The target was a DUF4440 domain-containing protein from unclassified Rhizobacter.

Target sequence: MTPDAWNFPSADERQRIDAVLETYTSSVSAGDSQRFESQLLDLKIPFSGVWSELPASANLVTIQDYAGFRKSIFESGKQFKQRFSNIRIEQVGSVAQVSLDYETALKDAAFDGKGWKVLHLLKVDGRWKIASEFFTRYPR

Starting binder: MKPLRIQDLLAINAVWYIAREGGSKEEILKKIRENTPYAIIARIQIERSGRTYEEIVDLVKRFQ

Backbone model:
């Protein structure tokens, strides 16, 4: 199957995907791992990324499952706040791709810098689930 | 080896999940060619990378 099949989602599908993204940031901000995890296809999906600024090298790439994100966000003992912007959504059938900018900070700190992430979602039993994430950080 | 670009990394990320339980290169390539939604994600990312399917699987096995 080719990428030429991608389309913009209908208004109803956009709303459903937006709800997943809202739950993502609200559950991160609340420290609510159970609510966050309810949006995942399973707990072993890839949550990978690059922590360095450009140019990124392969030596700085972390390919890992969700457990790494859980450790850093929900098991760190820290409280965060997070927001998304510049959200772009494409869909083909039961598959969606979301790209966005994100900002994350400690709850009592100002936001300082941005990242970029791509999510892939799968529609399972009428509900969109997060199937993968890949993130990077913009230079400070 | 050619430097990895972001599109290569997206392809590796998707195939890594398909290969999560191991298997030979041939078994992983077979799974990538299935008509399942996750395999569709992986094929789109591989094709956008411009690398061969075999190259991406080789790269994934080095990250395991």
């Amino acid at each position: 199957m080719t990428p030429d099949a991608w389309n913009f989602p209908s208004a109803d599908e956009r709303q459903r995907i937006d709800a997943v993204l809202e739950t993502y940031t609200s559950s991160v901000s609340a420290g609510d791992s159970q609510r966050f995890e309810s949006q995942l296809l399973d707990l072993k999906i890839p949550f990978s990324g690059v922590w360095s600024e450009l140019p990124a090298s392969a030596n700085l790439v972390t390919i890992q499952d969700y457990a790494g994100f859980r450790k850093s966000i929900f098991e760190s003992g820290k409280q965060f706040k997070q927001r998304f912007s510049n959200i772009r959504i494409e869909q083909v059938g039961s598959v969606a791709q979301v790209s966005l900018d994100y900002e994350t900070a400690l709850k009592d700190a100002a936001f300082d810098g941005k990242g970029w992430k791509v999510l892939h979602l799968l529609k399972v039993d009428g509900r969109w689930k997060i199937a993968s994430e890949f993130f990077t950080r913009y230079p400070r | 080896m050619k430097p990895l670009r972001i599109q290569d990394l997206l392809a590796i990320n998707a195939v890594w999940y398909i290969a999560r339980e191991g298997g030979s290169k041939e078994e992983i390539l077979k799974k990538i060619r299935e008509n399942t939604p996750y395999a569709i994600i992986a094929r789109i990312q591989i094709e956008r990378s411009g690398r061969t399917y075999e190259e991406i699987v080789d790269l994934v096995k080095r990250f395991q």

All structures were computed, as was each verdict on whether a mutation strengthened, weakened or preserved binding; none was measured.

## Candidate 1: F63P

The binder's F63, in helix 4, rested against the target's V61 and I63. The predicted outcome of F63P was a large loss of binding, and the model could not place the variant reliably. Proline probably both removed a broad hydrophobic surface and disturbed the helix.

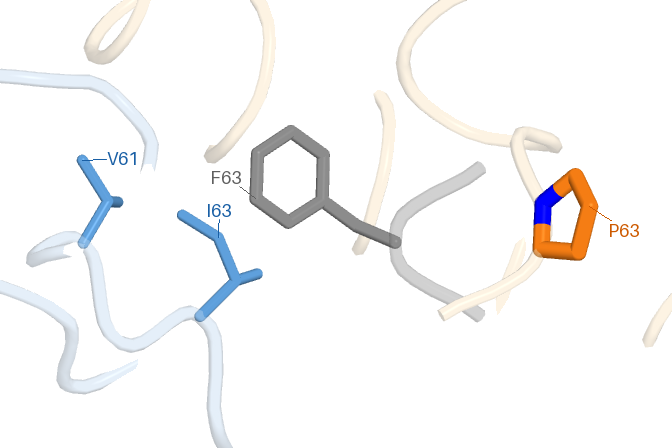
F63P laid onto the template's pose near target V61 and I63, with the old side chain gray, the new one orange and target residues blue. Here and below, any dashes link polar atoms that lie close in one sampled model; the text follows the consensus of the predictions, so the two can differ.

## Candidate 2: W16I

W16, in binder helix 1, covered the target's P46, I63, Q64 and D65. According to the prediction, W16I bound far worse than the template, the best design so far. No dependable pose emerged. Isoleucine kept the hydrophobic character but was likely too small to span the patch beneath the indole ring.

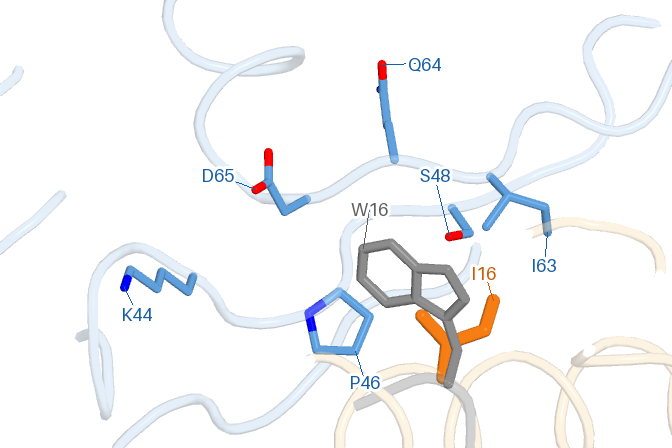
W16I with target P46, I63, Q64 and D65.

## Candidate 3: N13H

The binder's N13, in helix 1, touched target P46 and F134 and hydrogen-bonded to S48 and the E133 backbone. With N13H, affinity was expected to fall steeply, and the pose was uncertain. Histidine can form hydrogen bonds too, but its larger ring probably could not reproduce the geometry of the amide.

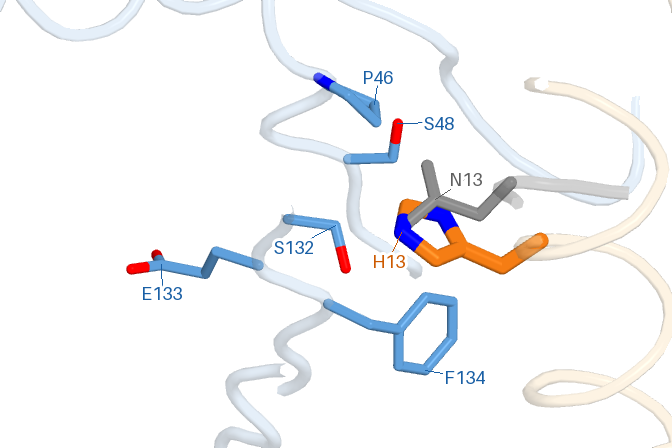
N13H with target P46, S48, E133 and F134.

## Candidate 4: N13K and Y38I

This candidate replaced the binder's N13, partner of target S48 and E133, along with Y38 in helix 3, which touched target A131 and hydrogen-bonded to its backbone. Judged against the template, its predicted hold was much looser, with no reliable placement. Either mutation could have broken a polar anchor, and their effects could not be separated.

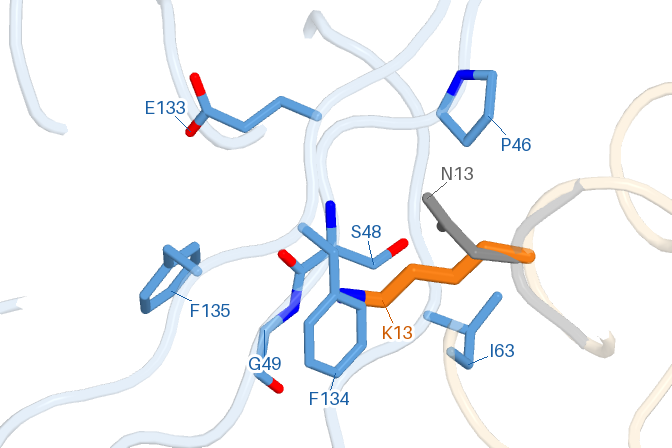
N13K laid onto the template's pose near target P46, S48, E133 and F134.

## Candidate 5: Y17R and E47R

Y17, in binder helix 1, hydrogen-bonded to target D42 and lay along K44, I45 and P46. E47, in helix 3, only grazed the target's N-terminus. In short, the prediction for Y17R with E47R was much worse.

R17 formed a salt bridge with target D42 and a hydrogen bond to the K44 backbone, while R47 made no lasting contact. Binder I6 and R20 gained contacts, but N13 lost target P46 and Y38 lost A131. The salt bridge may have been poor compensation for the aromatic ring, though E47R could also have contributed.

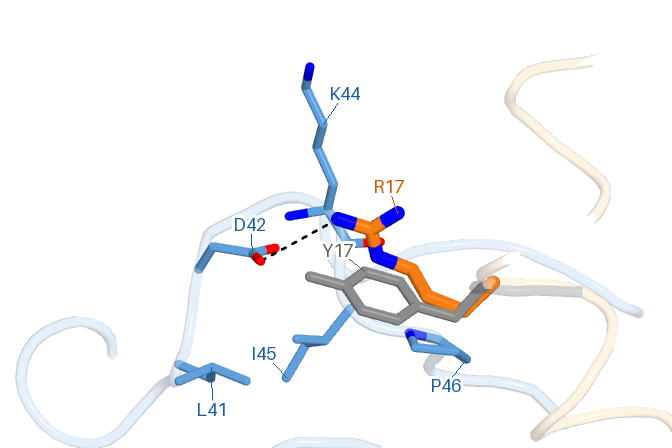
Y17R with target D42, K44, I45 and P46.

## Candidate 6: Y38D

This time the binder's Y38, which met target A131, was changed alone. With Y38D applied, predicted binding was greatly reduced and no trustworthy pose was found. Aspartate was probably too short to reach the backbone that the tyrosine had bonded, and it put a charge beside a nonpolar surface.

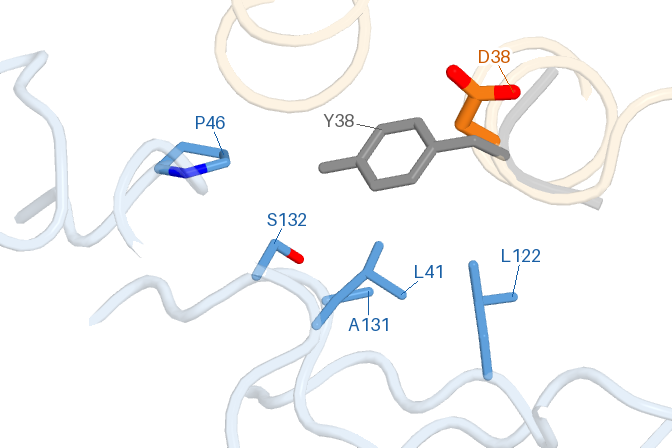
Y38D laid onto the template's pose near target L41, L122 and A131.

## Candidate 7: N13F

N13F put an aromatic ring where the binder's asparagine had bonded to target S48 and E133. The computed outcome was a large loss of binding, without a settled pose. Despite the hydrophobic P46 and F134 nearby on the target, this site seemed to need a compact polar group.

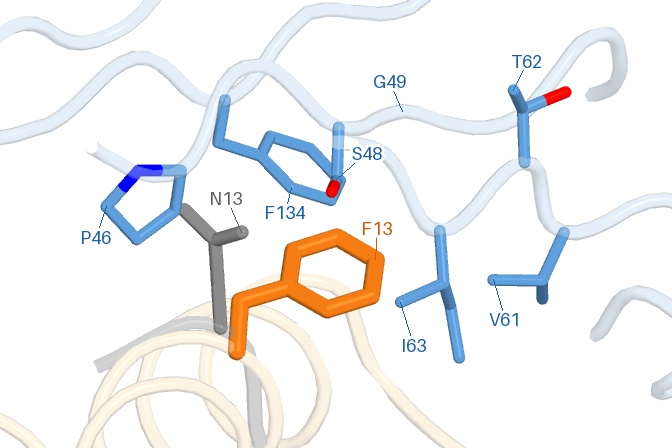
N13F with target P46, S48 and F134.

## Candidate 8: L9N

L9, in binder helix 1, sat against the target's V61 and F134. According to the prediction, L9N bound far worse than the template, and its position was unresolved. Asparagine is similar in size to leucine, but burying its amide against these nonpolar residues was likely costly.

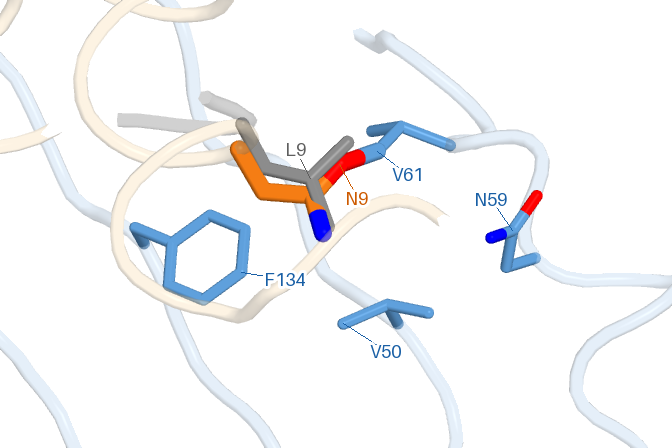
L9N with target V61 and F134.

## Candidate 9: Y17I

The binder's Y17 lined the target loop from D42 to P46. With Y17I, affinity was expected to drop sharply, and the model gave no convincing arrangement. Isoleucine had no hydroxyl for target D42 and, like arginine before it, no flat ring to lay along the loop, which may explain the result.

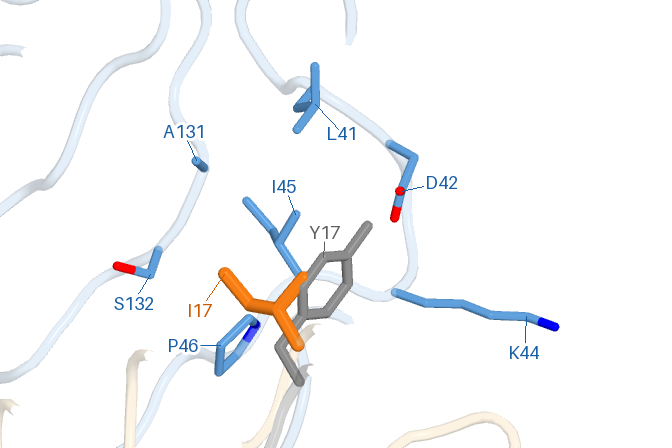
Y17I with target D42, K44, I45 and P46.

## Candidate 10: P37W

P37, in binder helix 3, touched the target's L122. Against the template, the modelled hold of P37W was much looser, and the variant could not be positioned with confidence. Tryptophan may have been too bulky, or the helix may have depended on the fixed backbone of proline.

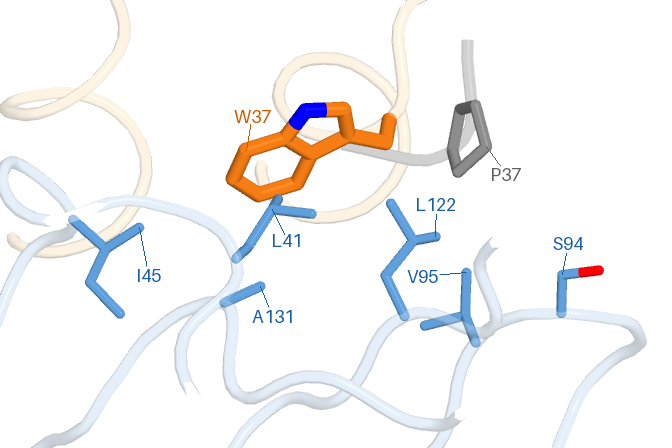
P37W with target V95, L122 and A131.

## Candidate 11: L4V

L4, in the binder's N-terminal loop, had no stable contact with the target. The computed verdict on L4V was much worse. V4 made no stable contact either, and binder I12 lost its contact with target I63. These contacts did little to explain so large a change.

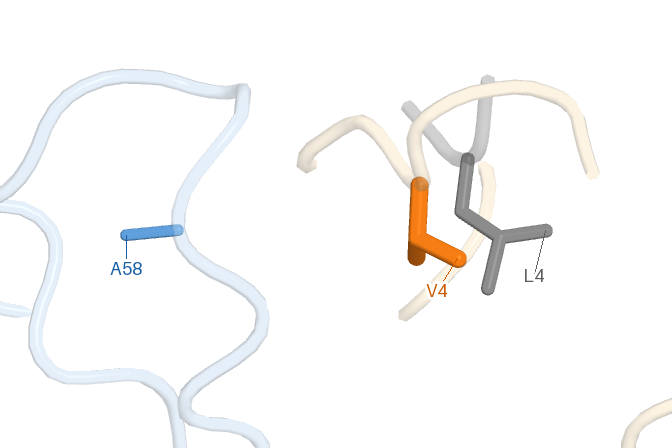
L4V with target A58.

## Candidate 12: P3K and R20Q

The binder's P3 and R20 both sat in loops, and neither touched the target consistently. With P3K and R20Q applied, predicted binding was enhanced, and this candidate replaced the starting design as the template.

Q20 hydrogen-bonded to the backbone of target K44, while K3 showed no persistent contact. A neutral amide may have suited the neighbourhood of a lysine better than a positive arginine did, but neither mutation was tried alone, so the gain belonged to the pair.

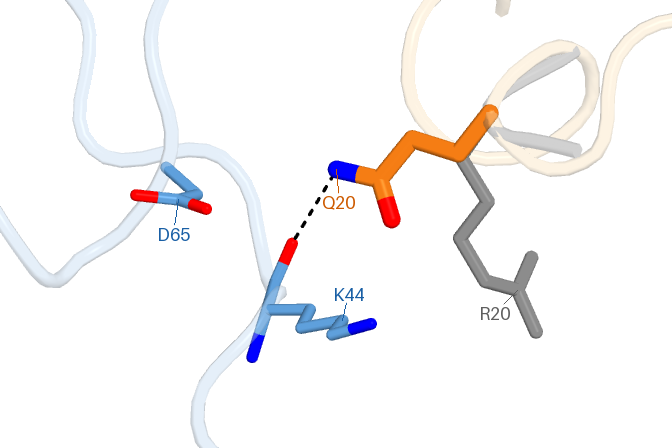
R20Q with target K44 and D65.

## Candidate 13: P37L

In the new template, the binder's P37 still rested on target L122. The predicted outcome of P37L was a large loss of binding.

L37 kept L122 and reached target S94, and binder R48 gained contact with W6 and a salt bridge to E90. However, binder Y38 lost its contact with target L41. Together with P37W, this suggested that proline's compactness or rigidity helped seat helix 3, and that extra contacts were no substitute.

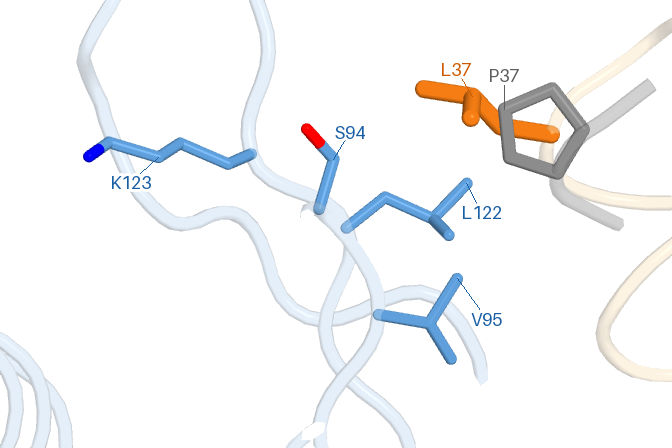
P37L with target S94, V95 and L122.

## Candidate 14: I41L

I41, in binder helix 3, nestled against the target's V95, H120 and L122. According to the prediction, I41L bound far better than the template, and it was carried forward together with P3K and R20Q.

The leucine touched the same target residues, and binder Q45 lost its hydrogen bond to target Q97, so the contacts alone did not explain the gain. Leucine branches farther from the backbone and favors helices more than isoleucine does, so it may have fitted this surface with less strain.

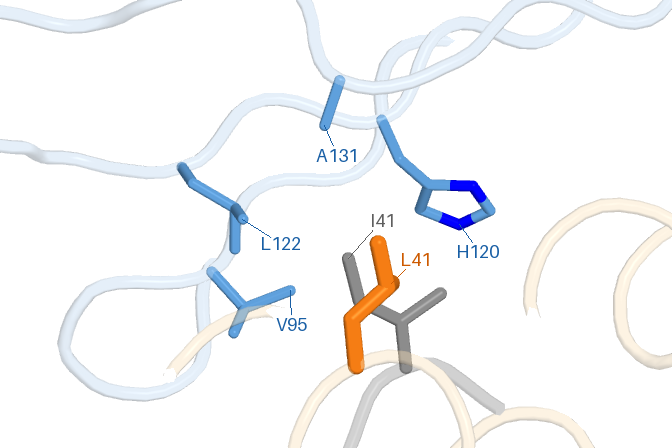
I41L with target V95, H120 and L122.

## Candidate 15: N13L and I44Y

The binder's N13 still touched target P46 and bonded to S48 and E133, while I44, in helix 3, leaned on target W6. With N13L and I44Y, affinity was expected to fall a long way, and no credible pose was obtained. Losing the amide was a plausible cause, as in the other N13 variants, but the effect of I44Y remained unknown.

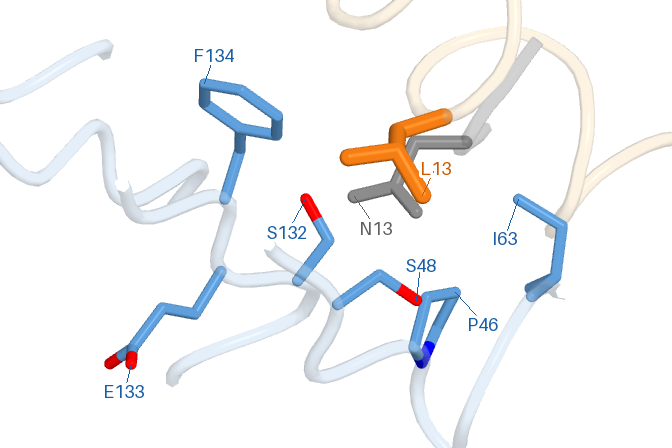
N13L with target P46, S48, E133 and F134.

## Candidate 16: F63M

In this template, the binder's F63 contacted target A58, V61 and I63. The predicted hold of F63M was looser than the template's. M63 only brushed A58 and I63 and no longer met V61. Methionine is hydrophobic and, unlike proline, comfortable in a helix, but it probably could not fill the space left by the ring.

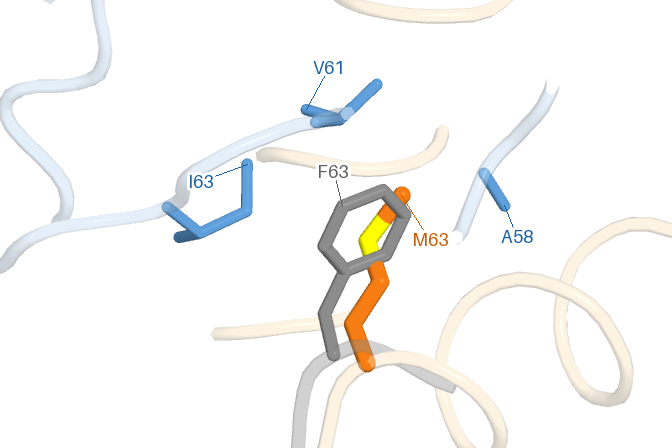
F63M with target A58, V61 and I63.

## Candidate 17: L9I and R48S

The binder's L9 lay against target V61 and F134, and R48, in helix 3, hydrogen-bonded to target Q97. For L9I with R48S, the prediction came out much worse, with the pose in doubt. Isoleucine may have fitted less well, and serine was likely too short to reach Q97, but neither could be singled out.

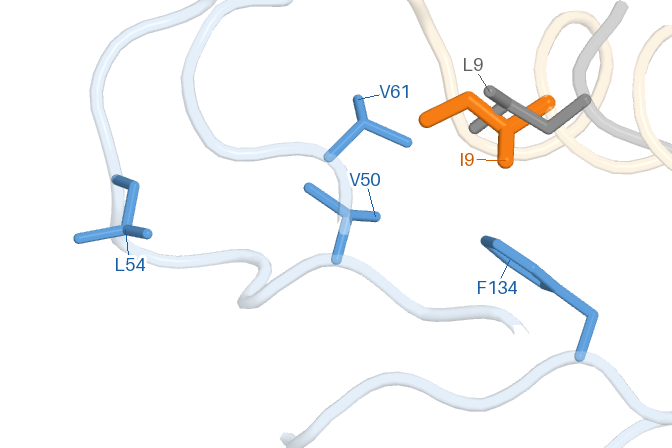
L9I with target V50, L54, V61 and F134.

## The resulting design

The best design was candidate 14, carrying P3K, R20Q and I41L. It was predicted to bind far better than the starting binder, with a confidently modelled interface.

Final binder: MKKLRIQDLLAINAVWYIAQEGGSKEEILKKIRENTPYAILARIQIERSGRTYEEIVDLVKRFQ

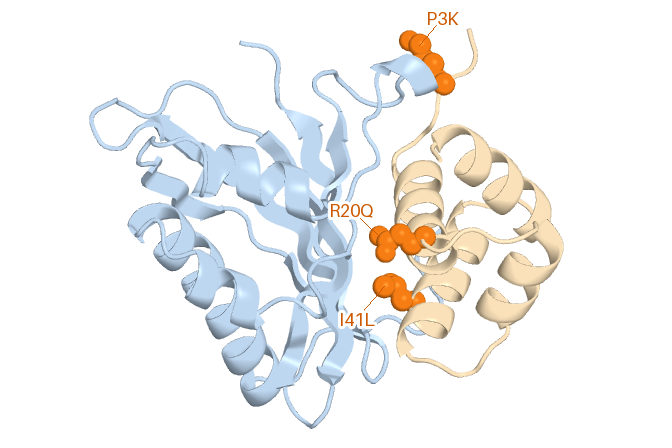
The final complex, with the target pale blue, the binder pale orange and the side chains that differ from the start as orange spheres.

## What the target wanted

Along binder helix 1, the predictions favored leucine at 9 against target V61 and F134, and asparagine at 13 to bond with S48 and the E133 backbone. They also favored large aromatics, with W16 over target P46 and I63, and Y17 reaching target D42. Just beyond the helix, Q20 bonded to the target's K44 backbone, although its benefit was seen only alongside K3.

In binder helix 3, the predictions favored proline at 37, tyrosine at 38 for the target's A131 backbone, and leucine over isoleucine at 41 against target V95, H120 and L122. In helix 4, they preferred phenylalanine at 63 beside target V61 and I63.

The changes to avoid, by these predictions, were replacing the interface aromatics, enlarging N13 or P37, making position 9 polar, and shortening L4 to valine. New contacts, even salt bridges, did not guarantee better predicted binding, and the clearest gain came from a small change in side-chain shape at an existing contact.